The target was a DUF982 domain-containing protein from an unclassified Mesorhizobium.

Target sequence: MTALRRFERPVVVRVGRHSTERIVFDVNEAANILLRDLHRQTERRRVAMDACLQVLRGEAHPPAARRAFVAAALEPKILRSD

Starting minibinder sequence: DEERKRDAQLIAELEFDRAVYSALDEFEEEARRSGISESISEAFRRFLEKPRRRFYRYMERLARSGSASAPLSAARAAIAVLRALLEFFIRFLQ

Predicted starting complex, target first:
Amino acid sequence: MTALRRFERPVVVRVGRHSTERIVFDVNEAANILLRDLHRQTERRRVAMDACLQVLRGEAHPPAARRAFVAAALEPKILRSD
Amino acid sequence: DEERKRDAQLIAELEFDRAVYSALDEFEEEARRSGISESISEAFRRFLEKPRRRFYRYMERLARSGSASAPLSAARAAIAVLRALLEFFIRFLQ
Repeated sequence: MTALRRFERPVVVRVGRHSTERIVFDVNEAANILLRDLHRQTERRRVAMDACLQVLRGEAHPPAARRAFVAAALEPKILRSD
Repeated sequence: DEERKRDAQLIAELEFDRAVYSALDEFEEEARRSGISESISEAFRRFLEKPRRRFYRYMERLARSGSASAPLSAARAAIAVLRALLEFFIRFLQ
């Protein structure tokens, strides 16, 4: 179950006012960050959210969502490790 | 079961946010067609900020107390309201 949503490698980001480090292991965590911690409504954010939605619906697999999430995290410069 | 409720919450939230993006794009396009400044599009975006936050908080509460379908139903209703607001404001531009 959870393996169907897990990233092959975790993504590390820093989010929030205090730049809190978050280690992102799966699509569910990525979606939450996109919804709650990335506030600018950019095309990369939209693409990443759509990719996560497709995985949650069983229509796609995690690698594409991981790549889209990484691209979205680079835009506000919160990506620490991928 | 608990996992299904969490997935439904995320799906509902993502679908609502997609609808917000669509509404903002449509409003911006209509403002451009009407020759109105970018500031009206930004005002619409800011107007939607509070309803968006209230929706996400509502989703969190629903996921704890309802069936797996409750978040999806709530999102559909919220999207319908959003579309009605968009239509109302577009007519104001005209």

Nothing here was measured in an experiment: all structures and effects on binding are computational predictions.

The first step put glutamine in place of Leu14 and phenylalanine in place of Tyr21 on the binder's first helix, and glutamate in place of Tyr56 on its second. Leu14 had packed against the target's Leu35, Met49 and Leu53. Tyr21 had touched target Gln41 and Arg46 and hydrogen-bonded to target Arg45, while Tyr56 had rested on target Leu35. Predicted binding was far weaker, and the starting design remained the incumbent, the best so far. Gln14 and Glu56 both lost Leu35, and Phe21 kept only Gln41. Polar side chains probably suited this hydrophobic patch poorly, though no single substitution could be blamed.

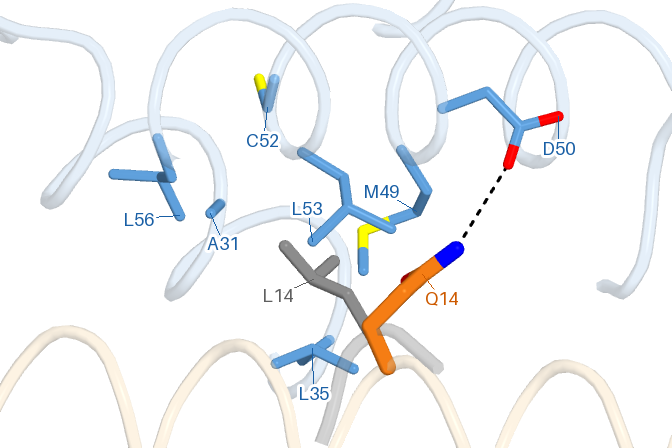
Glutamine in place of Leu14 near target Leu35, Met49 and Leu53, with the old side chain gray, the new one orange and target residues blue. Dashes in these pictures mark polar contacts in a single prediction; the text follows the consensus of the predictions, so the two can differ.

Next came leucine in place of Asp7 and isoleucine in place of Val20, both on the first helix. Asp7 had formed a salt bridge with target Arg5 and a hydrogen bond with target Asn28; Val20 had no steady contact. The pair was predicted to strengthen binding and was carried forward. Leu7 packed against target Leu56, Ile20 grazed target Gln41, and the binder's Arg52 gained a hydrogen bond to the backbone of target His39. Extra hydrophobic burial may have outweighed the lost polar bonds.

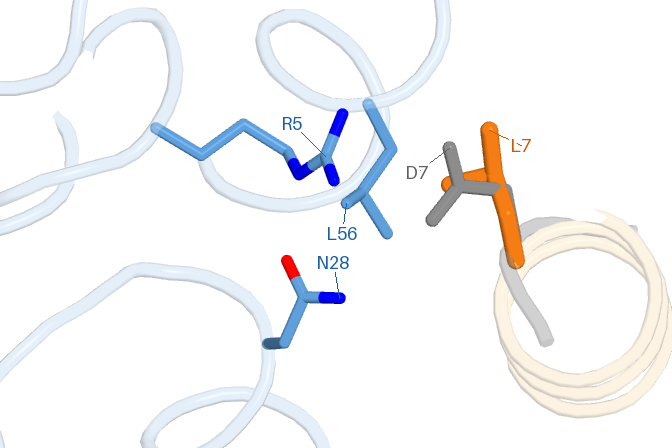
Leucine in place of Asp7, with target Arg5, Asn28 and Leu56.

The third step tested alanine in place of Tyr21. In the incumbent, this tyrosine lay against the target's Gln41 and Arg46 and hydrogen-bonded to its Arg45 and the backbone of its Thr42. The variant ranked lower. Ala21 only brushed Arg46, suggesting that a methyl group could not stand in for a ring and hydroxyl where the target's loop met its helix.

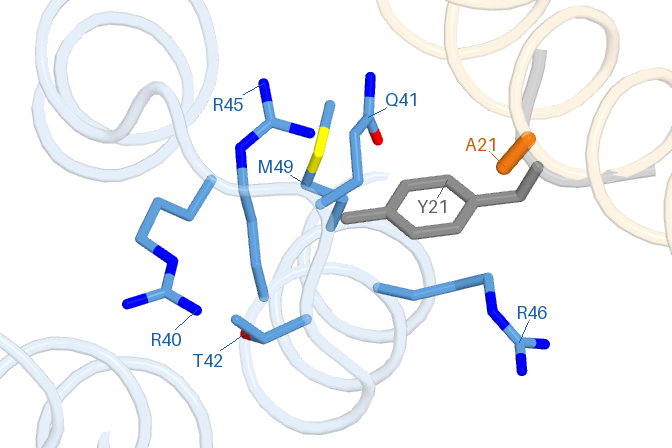
Alanine in place of Tyr21, with target Gln41, Thr42, Arg45 and Arg46.

Glutamine in place of Glu15 was then combined with histidine in place of Leu24. These first-helix residues had respectively formed a salt bridge with target Arg57 and packed on target Gln41. Predicted binding was essentially unchanged, so the incumbent stayed. Gln15 settled against target Leu53, and His24 made only glancing contact with Gln41. The salt bridge seemed dispensable, perhaps because the new packing compensated.

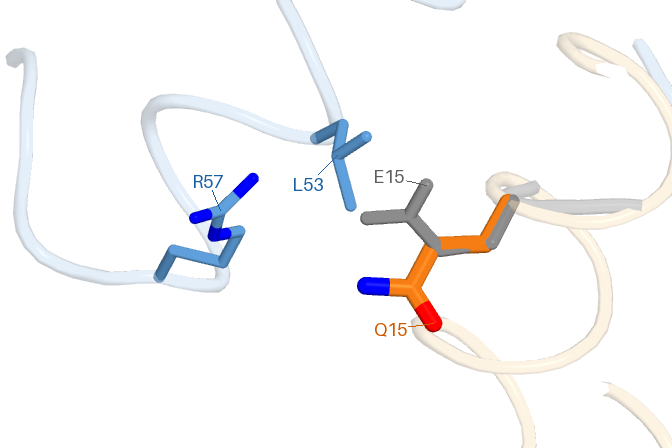
Glutamine in place of Glu15, with target Leu53 and Arg57.

The fifth step placed aspartate in place of Glu13, a first-helix residue that packed on target Leu35 and formed a salt bridge with target Arg36. This was computed to be unfavorable. Asp13 kept the packing but lost the bridge. Its charge was the same, so being one methylene shorter probably left it unable to reach.

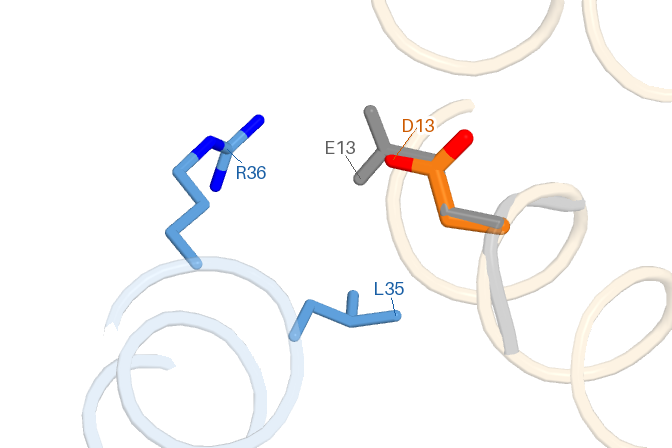
Aspartate in place of Glu13, with target Leu35 and Arg36.

Glycine in place of Asp17 followed, together with phenylalanine in place of Tyr56. Asp17, on the first helix, had paired with target Arg45 and touched target Leu35 and Met49; Tyr56 also touched Leu35. The design ranked worse. The binder docked differently, with Gly17 faintly touching target Asn28 and Leu56, and Phe56 against target Leu56 and Arg57. Glycine removes the charge and tends to loosen helices, which might have explained the shift, but this step did not separate the two substitutions.

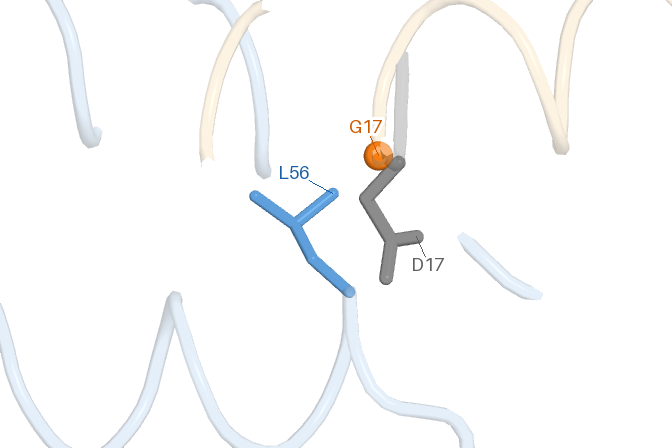
Glycine in place of Asp17 near target Leu56, with the old binder laid onto the new pose.

The seventh step introduced asparagine in place of Glu15, the salt-bridge partner of target Arg57. It was predicted to weaken binding greatly. Asn15 still hydrogen-bonded to Arg57, while the binder's Arg52 lost its bond to target His39. That bond had also vanished in the glutamine variant without harm, so the contacts did not explain so large a drop. Asparagine's shorter reach and poorer fit in helices were possible causes.

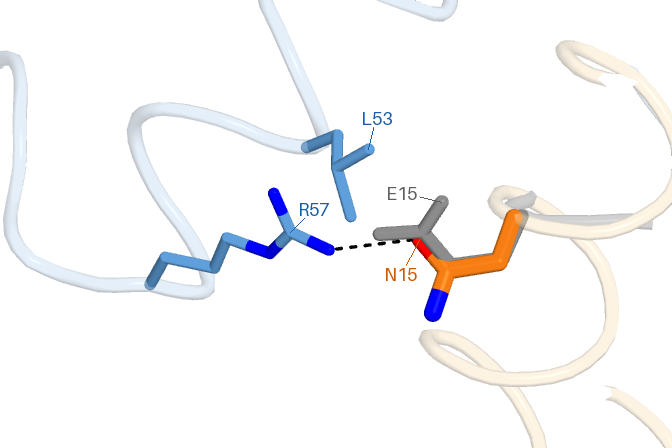
Asparagine in place of Glu15, with target Leu53 and Arg57.

Alanine in place of Tyr21 was next paired with histidine in place of Leu24. Both original residues packed on target Gln41, and the tyrosine also engaged target Thr42, Arg45 and Arg46. Predicted binding was weaker. Neither new side chain held a steady contact, and losing the tyrosine, already costly by itself, was probably enough to account for the result.

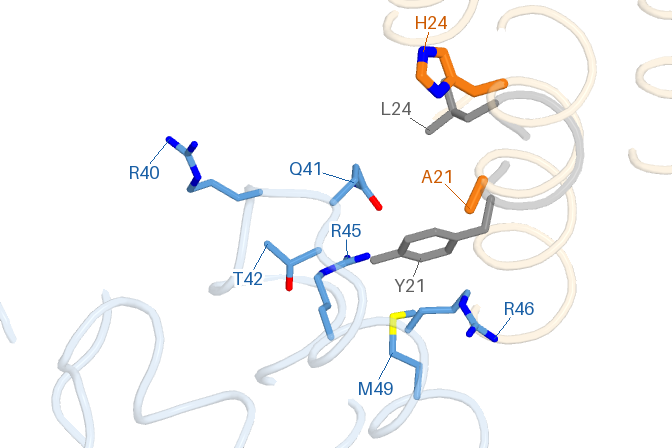
Alanine in place of Tyr21 and histidine in place of Leu24, with target Gln41, Thr42, Arg45 and Arg46.

The ninth step used serine in place of Tyr21, exchanging the ring that lay on target Gln41 and Arg46 for a small side chain that also carried a hydroxyl. The variant ranked below the incumbent. Ser21 merely skimmed those residues and made neither of the tyrosine's hydrogen bonds. A hydroxyl apparently needed the ring to carry it out to target Thr42 and Arg45.

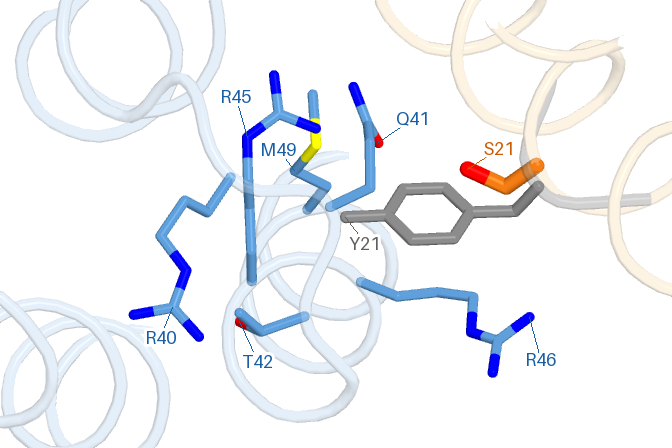
Serine in place of Tyr21, with target Gln41, Thr42, Arg45 and Arg46.

Glutamine in place of Glu15 returned, now with serine in place of Ala43 on the second helix. Glu15 had paired with target Arg57, and Ala43 had no steady contact. The design ranked about level with the incumbent and was not kept. Gln15 lightly touched target Leu53 and Arg57, Ser43 stayed off the target, and the binder's Arg45 gained a hydrogen bond to target Gln41. Again, length seemed to matter more than charge at position 15.

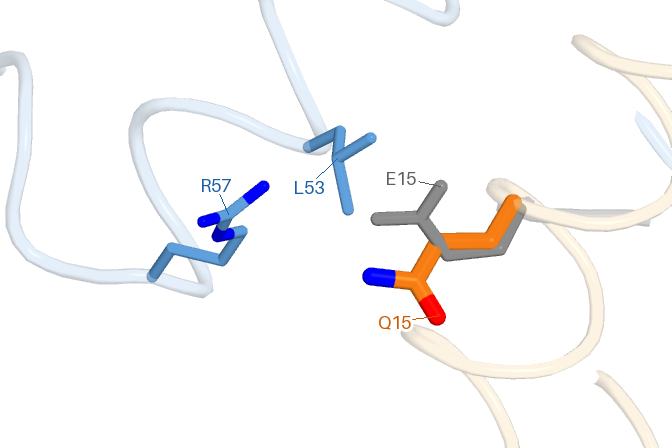
Glutamine in place of Glu15, shown beside target Leu53 and Arg57.

The eleventh step combined leucine in place of Arg18, alanine in place of Tyr21 and leucine in place of Met59. Arg18, on the first helix, had formed a salt bridge with target Asp50, Tyr21 had engaged the target's Gln41, Thr42, Arg45 and Arg46, and Met59, on the second helix, had no steady contact. The combination was computed to be roughly neutral, leaving the incumbent in place. Leu18 packed against target Arg46, Met49 and Asp50, Ala21 grazed Gln41, and Leu59 made no contact. The binder's Tyr56 and Glu60 lost their contacts with target Leu35 and Arg36. Since Ala21 alone had been unfavorable, the other substitutions apparently offset it, plausibly through the packing of Leu18.

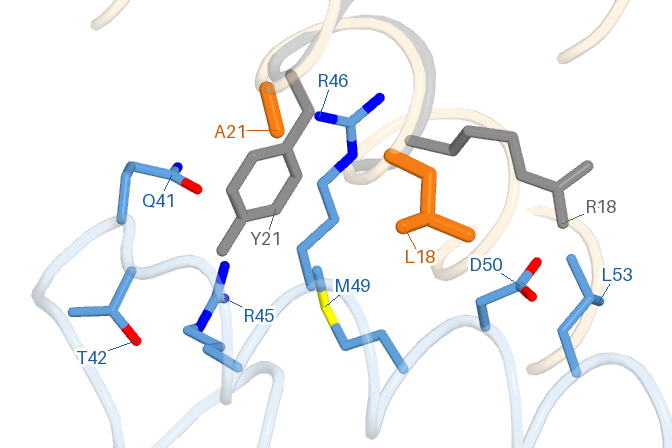
Alanine in place of Tyr21 and leucine in place of Arg18, with target Gln41, Arg46, Met49 and Asp50.

Serine in place of Leu14 was then tried with glutamate in place of Arg18. Leu14 had nestled among target Ala31, Leu35, Met49 and Leu53, and Arg18 had paired with target Asp50. The design ranked far lower, and no reliable binding pose emerged. Serine may have left the hydrophobic patch unfilled, and glutamate may have been repelled by Asp50.

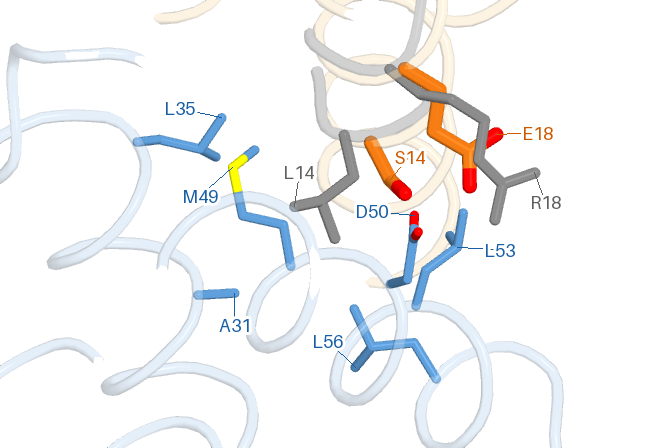
Serine in place of Leu14 and glutamate in place of Arg18, laid onto the earlier pose near target Leu35, Met49, Asp50 and Leu53.

The thirteenth step brought arginine in place of Tyr21 and phenylalanine in place of the binder's Arg45. The tyrosine had bound along target Gln41, Thr42, Arg45 and Arg46, whereas the second-helix arginine only brushed target Gln41. Predicted binding was much weaker, with the binder's placement too uncertain to assign contacts. A positive charge at position 21 would have faced the target's arginines, a likely penalty, though the phenylalanine may also have contributed.

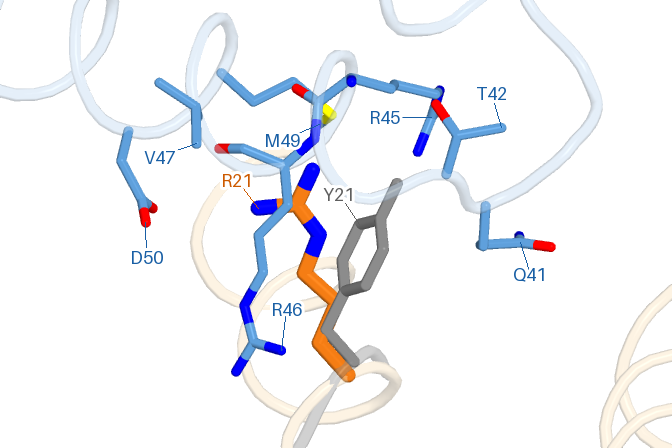
Arginine in place of Tyr21, laid onto the earlier pose near target Gln41, Thr42, Arg45 and Arg46.

Leucine in place of Arg18 appeared next with histidine in place of Leu24 and valine in place of Ala68. Arg18 had paired with target Asp50, Leu24 had packed on target Gln41, and Ala68 sat in a binder loop without steady contact. The set was computed to be favorable and became the incumbent. Leu18 lay against target Arg46, Met49 and Asp50, and the binder's Glu15 and Tyr21 gained packing on target Leu53 and Met49, respectively. His24 hardly touched Gln41, and Val68 stayed clear of the target. Broader packing around Met49 probably outweighed the salt bridges lost from Arg18 and the binder's Glu60, although no substitution was tested alone.

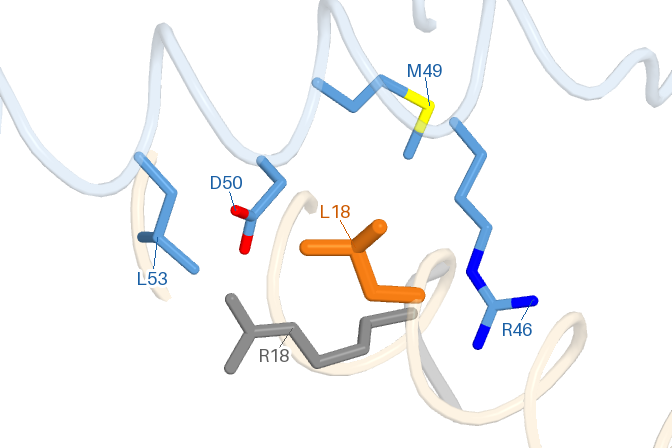
Leucine in place of Arg18, with target Arg46, Met49, Asp50 and Leu53.

The fifteenth step put aspartate in place of Glu3, serine in place of Arg52 and tryptophan in place of Tyr56. Glu3, on the first helix, had formed a salt bridge with target Arg5. On the second, Arg52 had sat near the like-charged target Arg45, and Tyr56 on target Leu35. The variant ranked far worse and yielded no trustworthy pose. A shorter acid or an oversized ring might have outweighed any relief of repulsion, but the cause remained unresolved.

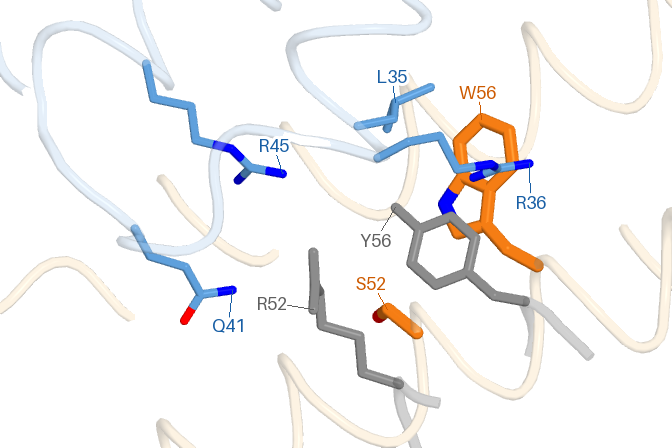
Serine in place of Arg52 and tryptophan in place of Tyr56, laid onto the earlier pose near target Leu35, Arg36 and Arg45.

Phenylalanine in place of Tyr56 was then tested alone, removing the hydroxyl from the ring that rested on target Leu35. It was predicted to strengthen binding and was kept. Phe56 stayed on Leu35, the binder's Tyr21 gained packing on target Thr42, and its Leu10 lost contact with target Ala31. A fully nonpolar ring may have suited the leucine better. The result also pointed to Gly17 as the likelier problem in the sixth step, although the incumbent had changed since then.

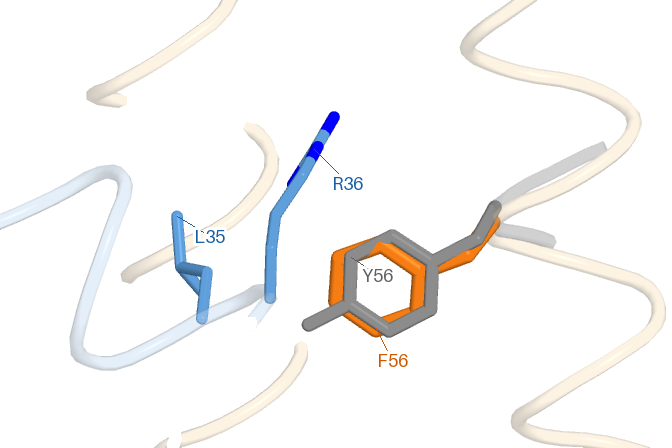
Phenylalanine in place of Tyr56, with target Leu35 and Arg36.

The seventeenth step set methionine in place of Leu10 and glutamate in place of Ile20, both on the first helix. Leu10 had packed on target Asn28 and Leu56, while Ile20 only grazed target Gln41. Predicted binding was far weaker, and the incumbent stayed. No dependable pose was found, so contacts offered no explanation; a more flexible side chain at position 10 or a new charge at position 20 could have been responsible.

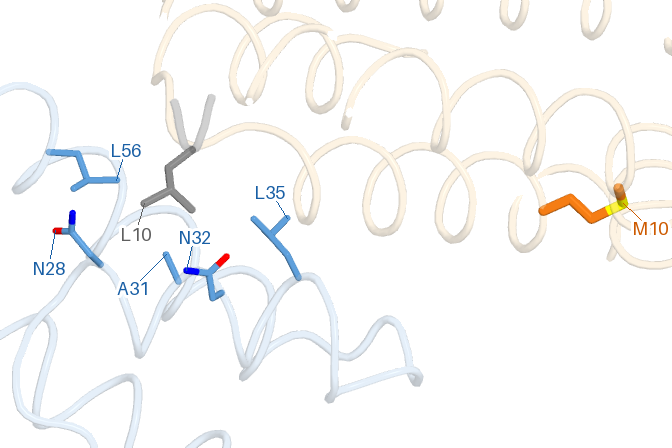
Methionine in place of Leu10, laid onto the earlier pose near target Asn28, Leu35 and Leu56.

The best design was therefore the one from the sixteenth step, carrying Leu7, Leu18, Ile20, His24, Phe56 and Val68. It ranked far higher than the start, and its interface was predicted with confidence.

Final sequence: DEERKRLAQLIAELEFDLAIYSAHDEFEEEARRSGISESISEAFRRFLEKPRRRFFRYMERLARSGSVSAPLSAARAAIAVLRALLEFFIRFLQ

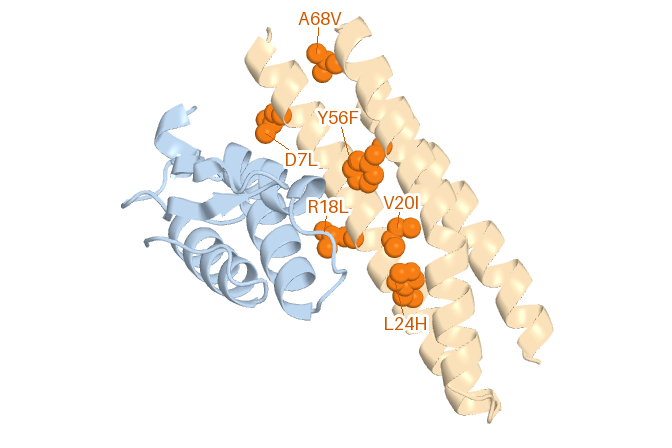
The whole final complex, with the target pale blue, the binder pale orange and side chains that differ from the start as orange spheres.

Overall, the predictions favored a hydrophobic stripe along the binder's first helix, with Leu7, Leu10, Ile11, Leu14 and Leu18 covering the target's Leu35, Met49, Leu53 and Leu56, supported by Phe56 from the second helix. They favored tyrosine at binder position 21, its ring and hydroxyl engaging the target from Gln41 and Thr42 to Arg45, Arg46 and Met49. Around the stripe, the binder's Glu13, Glu15 and Asp17 paired with target Arg36, Arg57 and Arg45, respectively. Position 13 appeared to need glutamate's reach, while position 15 also tolerated glutamine.

The predictions argued against shortening either glutamate and against small residues at position 21. Less certainly, because these came with other substitutions, they disfavored polar residues at 14, glycine at 17, an acid facing target Asp50, arginine at 21, and glutamate or tryptophan at 56.